The target is a bacterial AlpA family phage regulatory protein: MTCDSNPAPPADKLLRLPEVLTKVPIGRASWWKGVKDGRYPAAIKLGPRTSTWRASDIDKLIASL

The starting antibody Fv, numbered sequentially along each chain, is: VH: QVQLVQSGAEVKKPGASVKVSCKAFGYTFTDSFMHWVRQAPGQGLEWVGWIYPGDGFTNYAQKFQGRVTMTRDTSISTAYMELSRLRSDDTAVYYCAREDPEIDVITIWGQGTMVTVSS VL: DIQMTQSPSSVSASVGDRVTIACRASESIDHFLNWYQQRPGKAPQLLIYAASTLHSGVPSRFSGSGSGTDFTLTINSLQPEDFATYYCQQDYFDPLTFGGGTKLEIK

Modelled complex:
């Protein structure tokens, strides 16, 4: 049985909405409706006016389409 | 009083490039999506793409991929659209247009820039 | 891409008339449909967004309705300043797409 090292997880990037929309090319209101309806990942709030998304969650979303 | 003021008319030969500017007034330039839309003479409206001036991300209509570049200079609140390898069917009025971040809809348009491509 | 089909392409009408313009999307766009007015030689101006919401400063004689694929713009009691070209536009998916326009002319 081989001994596995525990590699550091790859850095996951937090994306702001404009970058998300370069990957999922839809309108802003359409994106927020999808988030509200649970079709798209919920935002990670970094402050009251700052919504972000994990790049890995966006990649997973794209893969599931 | 939100306003977009565009550069003047351009006449170009096929194969050249054109760069249209759009200076923004009366709002926080970095917090709104900016669209570019063109209209050939006597024709309807065609979307070219958007830029987000805050970080410079862009999305272009596939028809313009590889020929259009959208940039901005935040120090002078100015957006730019450059279209290369011009051909006669690129003759159009080119508009910049601001998306209102409160409603996520294009609300304010520049006055338009006529670009004529002729031999 | 979502294709937007407007009808009619032109209409002649008199001041005081009621005019209805139709817009059809090639697939469902929910309520993400906007209406613009363009006067000759001018940039477009927003009238209605989200299918039925009147933009600030737009006269109440303008109204919009519909959802999914079928939308209408209605102008009640046409005024001289309403003679222009009208465009529907979807912002559900990129690329944003516009209808072909409806030119409203004085009879």
């Amino acid at each position: 049985m081989t001994c596995d090292s525990n590699p550091a997880p790859p850095a996951d990037k937090l994306l702001r909405l404009p970058e998300v929309l370069t990957k999922v090319p839809i309108g802003r209101a359409s994106w927020w409706k999808g988030v509200k309806d649970g079709r798209y990942p919920a935002a990670i709030k970094l402050g009251p006016r700052t919504s972000t998304w994990r790049a890995s969650d966006i990649d997973k979303l794209i893969a599931s389409l | 009083q939100v306003q977009l003021v565009q550069s003047g008319a351009e006449v170009k030969k096929p194969g050249a490039s054109v760069k249209v500017s759009c200076k923004a007034f009366g709002y926080t330039f970095t917090d709104s999506f900016m669209h570019w839309v063109r209209q050939a003479p006597g024709q309807g409206l065609e979307w070219v793409g958007w830029i987000y001036p805050g970080d410079g991300f862009t999305n272009y209509a596939q028809k313009f991929q590889g020929r259009v570049t959208m940039t901005r200079d935040t120090s002078i609140s100015t957006a730019y659209m450059e279209l290369s390898r011009l051909r006669s069917d690129d003759t159009a009025v080119y508009y910049c247009a601001r998306e209102d971040p409160e409603i996520d809809v294009i609300t304010i348009w520049g006055q338009g820039t006529m670009v004529t491509v002729s031999s | 891409d979502i294709q937007m089909t407007q009808s009619p392409s032109s209409v002649s009408a008199s001041v005081g008339d009621r005019v209805t313009i139709a817009c059809r999307a090639s697939e469902s766009i929910d309520h993400f449909l906007n209406w613009y007015q363009q006067r000759p030689g001018k940039a477009p101006q927003l009238l209605i967004y989200a299918a039925s919401t009147l933009h600030s400063g737009v006269p109440s004689r303008f109204s919009g309705s519909g959802s999914g694929t079928d939308f209408t713009l209605t102008i009640n009691s046409l005024q001289p300043e309403d003679f222009a070209t009208y465009y529907c536009q979807q912002d559900y998916f990129d690329p944003l797409t516009f209808g072909g326009g409806t030119k409203l002319e004085i009879k």

All structures and effects on binding here are computed predictions, untested by experiment.

The first mutant combines VH F57R in CDR-H2 with VH E99Y in CDR-H3. VH F57 lies against target P18, E19 and T22, while VH E99 forms a salt bridge with target R28. For binding to the target, the pair is predicted to be very harmful. The mutant cannot be placed reliably on the target. Losing either the aromatic cover or the charge pair could be responsible, and the starting design remains the current lead.

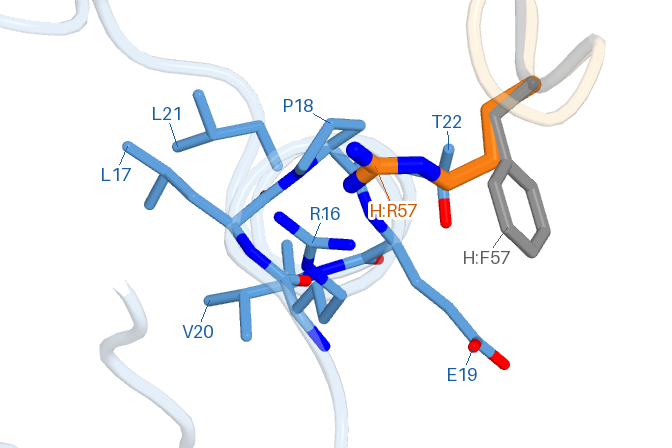
VH F57R is overlaid on the earlier pose, with the old side chain gray, the new one orange and target residues R16 through T22 blue. Only one of the repeated predictions is pictured each time, with dashes for its possible hydrogen bonds; only those that persist from model to model count as bonds in the text.

Next comes VH V105R in CDR-H3, where the valine has no consistent contact with the target. With this replacement, the binder's predicted hold tightens. The arginine only grazes target A29, and VL D30 loses its packing and salt bridge with target K33, so the contacts do not explain the gain. This mutant becomes the current lead, and VH R105 is carried forward.

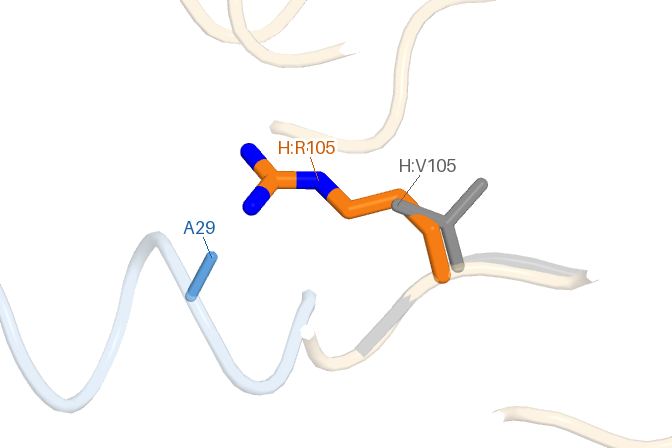
VH V105R is shown with target A29.

VL D91L replaces a CDR-L3 aspartate that lightly brushes target G27 and S30. Benchmarked against the current lead, the mutant ranks far lower for predicted binding. Its position on the target is uncertain. Such faint contacts hardly account for the loss, though a polar side chain here may help shape the loop.

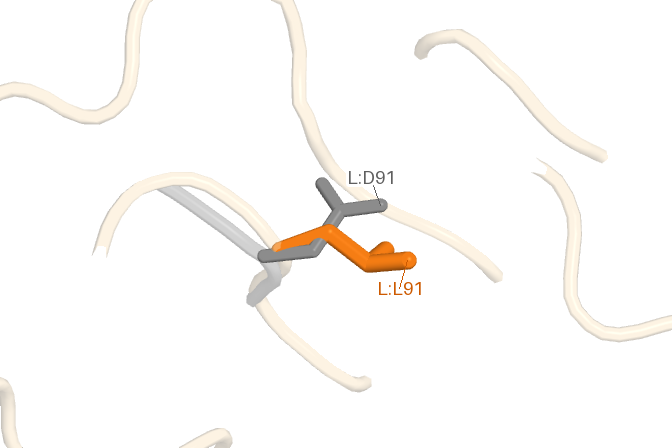
VL D91L is overlaid on the earlier pose, with no target residue near enough to draw.

VH Y52V changes a CDR-H2 tyrosine that rests on target P18. After this replacement, the binder is expected to bind much more loosely. No dependable bound arrangement emerges. Aromatic rings pair well with the ring of proline, and a short, branched valine probably cannot reach far enough to do the same job.

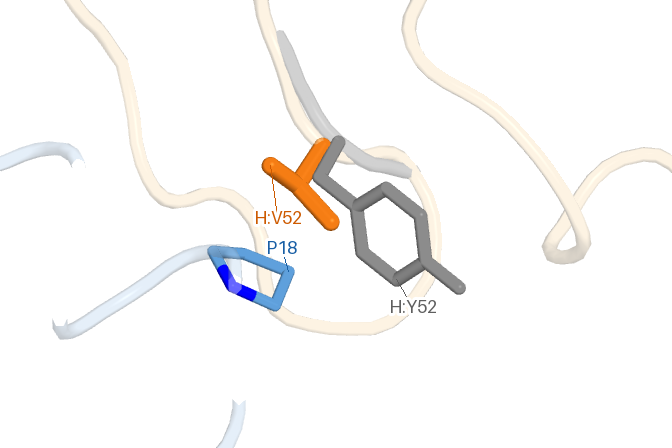
VH Y52V is overlaid on the earlier pose beside target P18.

The next mutant pairs VH R105Q with VL Y92L in CDR-L3. VH R105 grazes target A29. VL Y92 makes a backbone-to-backbone hydrogen bond with target G27, and meets target S30 through both packing and a backbone hydrogen bond. Given these replacements, predicted binding drops sharply. The glutamine has no lasting contact, and the leucine keeps only the bond to target G27. Letting go of target S30 is a plausible cause, but the two replacements cannot be judged separately.

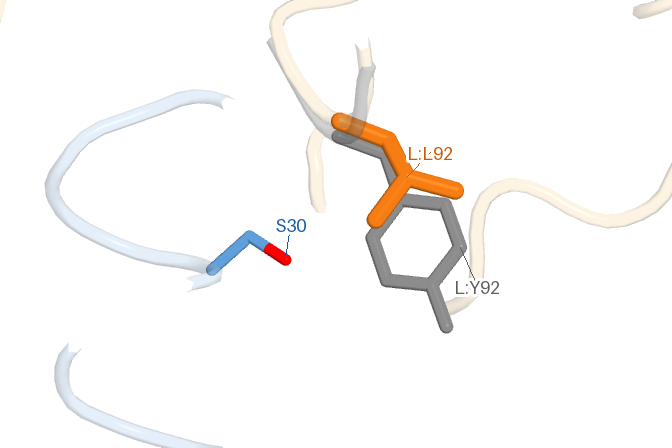
VL Y92L is shown with target S30.

VL Y92D alone puts an aspartate in place of that same tyrosine, next to target G27 and S30. For binding, this replacement is predicted to be beneficial. The aspartate keeps the backbone bond with target G27 and hydrogen bonds to target S30, although the ring's packing is gone. This suggests that a polar partner for the serine matters more here than bulk. The current lead now carries VH R105 and VL D92.

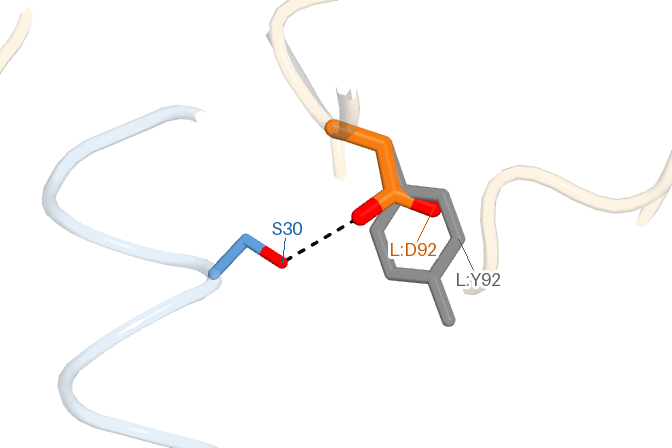
VL Y92D is shown with target S30.

VH F57L exchanges the ring lying over target P18, E19 and T22 for a smaller hydrophobic side chain. With it, the modelled hold on the target loosens. Leucine reaches the same three residues, while VH D55 loses contact with target P18 and VH D104 gains contact with target A29. A flat ring probably covers this helical surface better, even though the list of partners is identical.

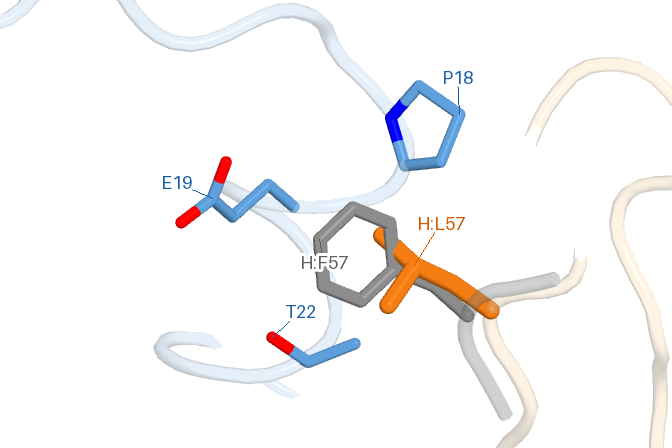
VH F57L is shown with target P18, E19 and T22.

In CDR-L1, VL F32V replaces a phenylalanine that sits against target A29, S30 and K33. Compared with the current lead, this mutant ranks far lower for computed binding. Valine manages only a glancing contact with target S30, and an added contact between VH D104 and target A29 does not compensate. The ring appears to supply the reach needed to span a turn of this helix.

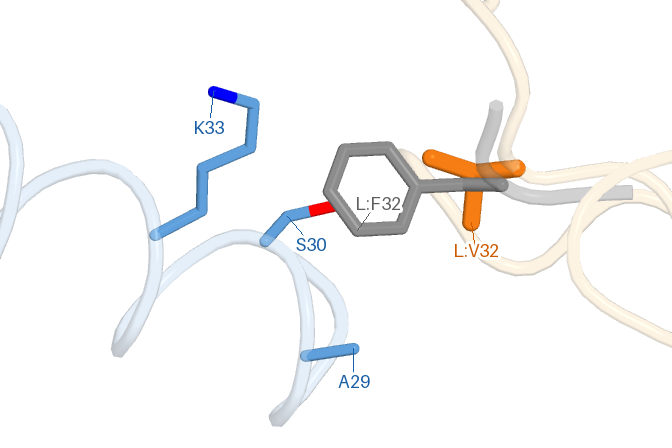
VL F32V is shown with target A29, S30 and K33.

VH Y52G and VH R105N together change the tyrosine on target P18 and the arginine at the edge of target A29. After both, the binder is predicted to bind far more weakly. The model settles on no clear complex. Glycine removes the ring and makes the backbone more flexible, which fits the earlier result with valine, though the asparagine may also contribute.

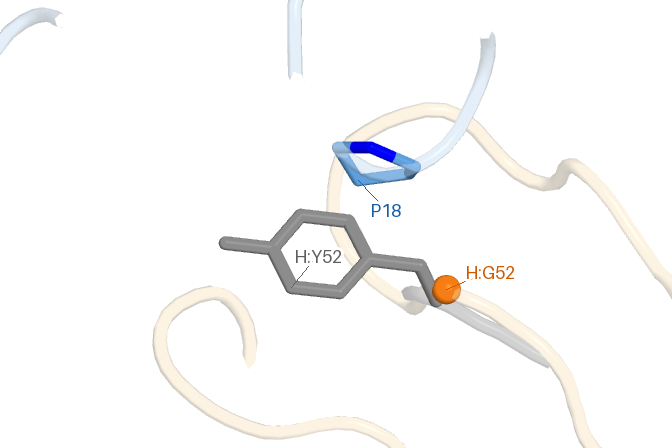
VH Y52G is overlaid on the earlier pose beside target P18.

Another mutant joins VL F32L to VL D94S. VL F32 covers target A29, S30 and K33, while VL D94 in CDR-L3 leans on target P25 and shares a backbone-to-backbone hydrogen bond with it. Given this pair, computed binding falls steeply. The placement is too uncertain to show new contacts. Serine could in principle keep a backbone bond, so the missing ring is a reasonable suspect, but neither replacement is isolated here.

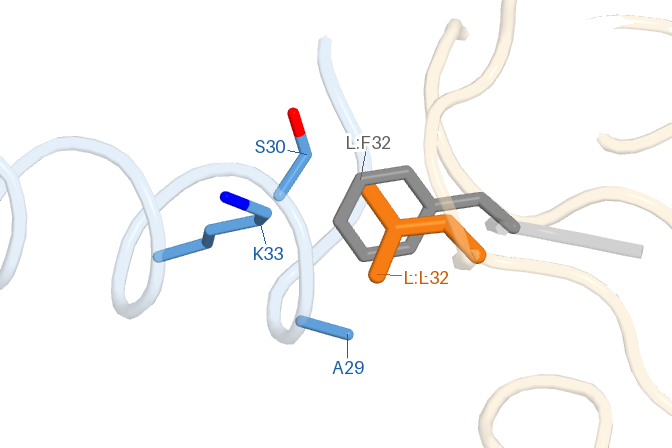
VL F32L is shown with target A29, S30 and K33.

VH D104G removes a CDR-H3 side chain that lies against target R28 in the current lead. The predicted effect on binding is very harmful. No trustworthy binding geometry is found. The aspartate may offer both packing and a favorable negative charge near the arginine, and glycine may also leave the loop too mobile.

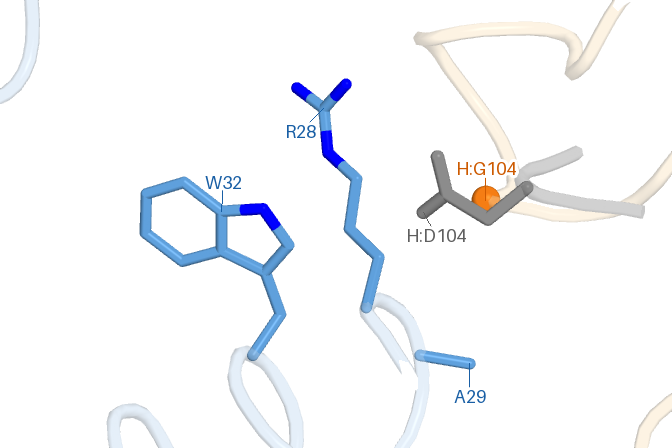
VH D104G is shown with target R28, A29 and W32.

VH Y52N and VH F57N put two amides into CDR-H2. Both original rings contact target P18, and VH F57 also meets target E19 and T22. With these replacements, the predicted grip loosens greatly. The mutant has no well-defined position on the target. Small polar groups are probably poor substitutes for rings around a proline, in line with the single replacements at each site.

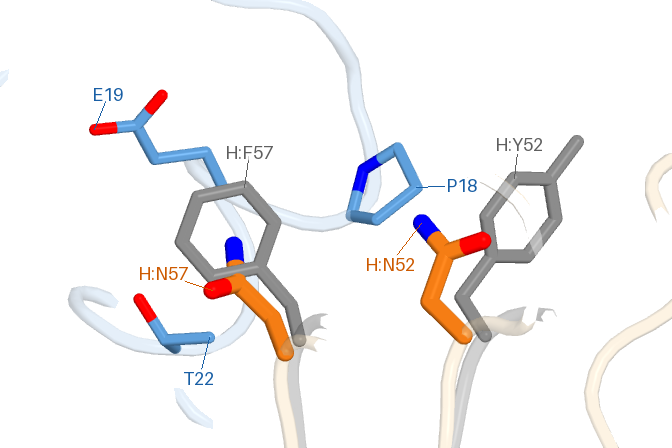
VH F57N and VH Y52N are overlaid on the earlier pose near target P18, E19 and T22.

VH F33L in CDR-H1 is tried together with VL F32L. VH F33 contacts target P18 and R28, and VL F32 contacts target A29, S30 and K33. Set against the current lead, the mutant ranks far lower for predicted binding. Its contacts cannot be assigned with confidence. Leucine preserves hydrophobic character, so ring size or shape seems to matter at one or both positions.

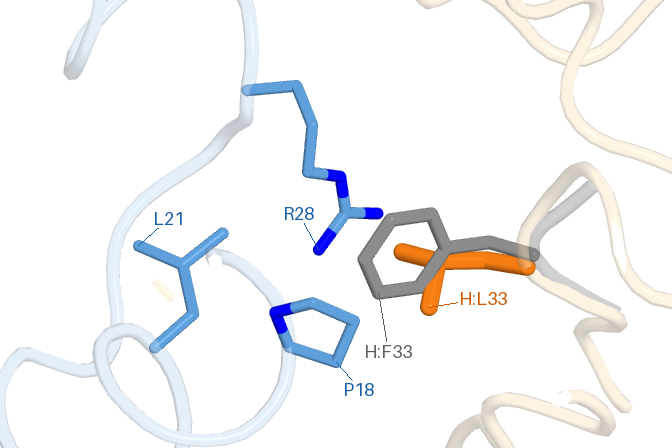
VH F33L is overlaid on the earlier pose near target P18, L21 and R28.

VH W50V replaces a CDR-H2 tryptophan that presses against target P18 and L21 in the current lead. After this change, the binder is expected to bind much less tightly. No convincing complex is obtained. Valine is far smaller than tryptophan and would probably leave a gap over this hydrophobic patch.

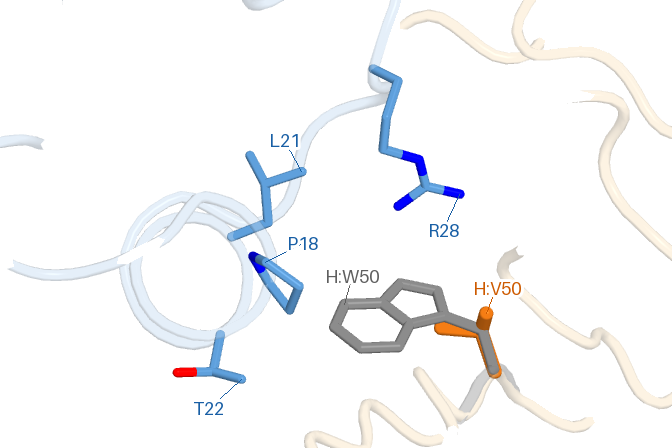
VH W50V is overlaid on the earlier pose near target P18, L21, T22 and R28.

VL H31D in CDR-L1 comes with VL F93S in CDR-L3. The histidine makes no persistent target contact, and the phenylalanine rests on target I26. Given these replacements, predicted binding rises. The aspartate also lacks a steady contact, and the serine still lies against target I26. The contacts do not explain the improvement, and neither replacement can take the credit alone. Both are carried into the current lead.

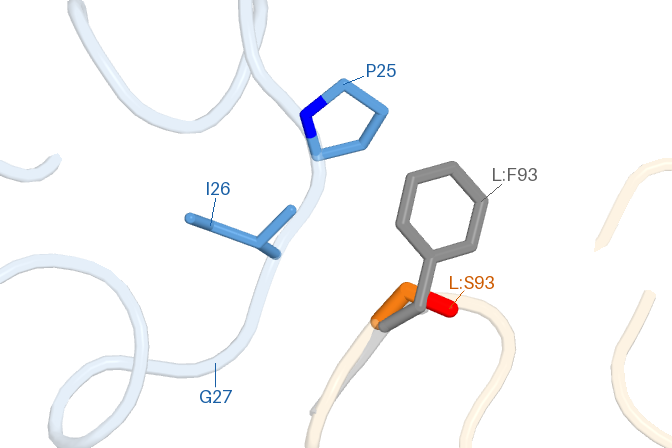
VL F93S is shown with target P25, I26 and G27.

The best design of the series carries VH V105R with VL H31D, Y92D and F93S. It ranks far above the starting design for predicted binding, and its interface is modelled with confidence. Its sequence is: VH: QVQLVQSGAEVKKPGASVKVSCKAFGYTFTDSFMHWVRQAPGQGLEWVGWIYPGDGFTNYAQKFQGRVTMTRDTSISTAYMELSRLRSDDTAVYYCAREDPEIDRITIWGQGTMVTVSS VL: DIQMTQSPSSVSASVGDRVTIACRASESIDDFLNWYQQRPGKAPQLLIYAASTLHSGVPSRFSGSGSGTDFTLTINSLQPEDFATYYCQQDDSDPLTFGGGTKLEIK

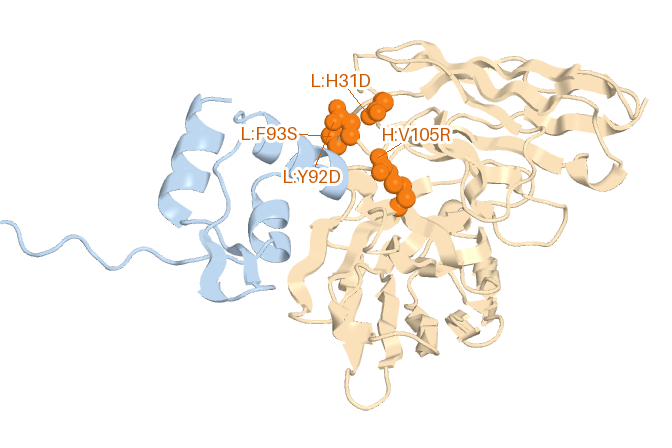
The whole final complex is shown with the target pale blue, the binder pale orange and the side chains that differ from the start as orange spheres.

Against this target, the predictions favor aromatic side chains on the helical surfaces. VH F33, W50, Y52 and F57 surround target P18 and extend to its neighbors, while VL F32 spans target A29, S30 and K33. Single replacements support each of these rings except VH F33, which is changed only in a pair. Around target R28, the favored arrangement has a hydrogen bond from VH H35, a salt bridge from VH E99 and packing from VH D104, though only the last is tested alone.

Along target P25 to S30, the predictions favor a small, polar CDR-L3 surface. VL D92 and D94 make backbone hydrogen bonds to the target loop, VL D92 also bonds to target S30, and serine suffices at VL position 93, at least alongside VL D31. VL D91 and VH R105 are preferred too, despite their slight contacts.

The models argue against shrinking the rings that cover the helices, putting glycine at VH position 104, or putting leucine at VL position 91. With less certainty, they also discourage giving up the salt bridge to target R28 or the hydrogen bond to target S30.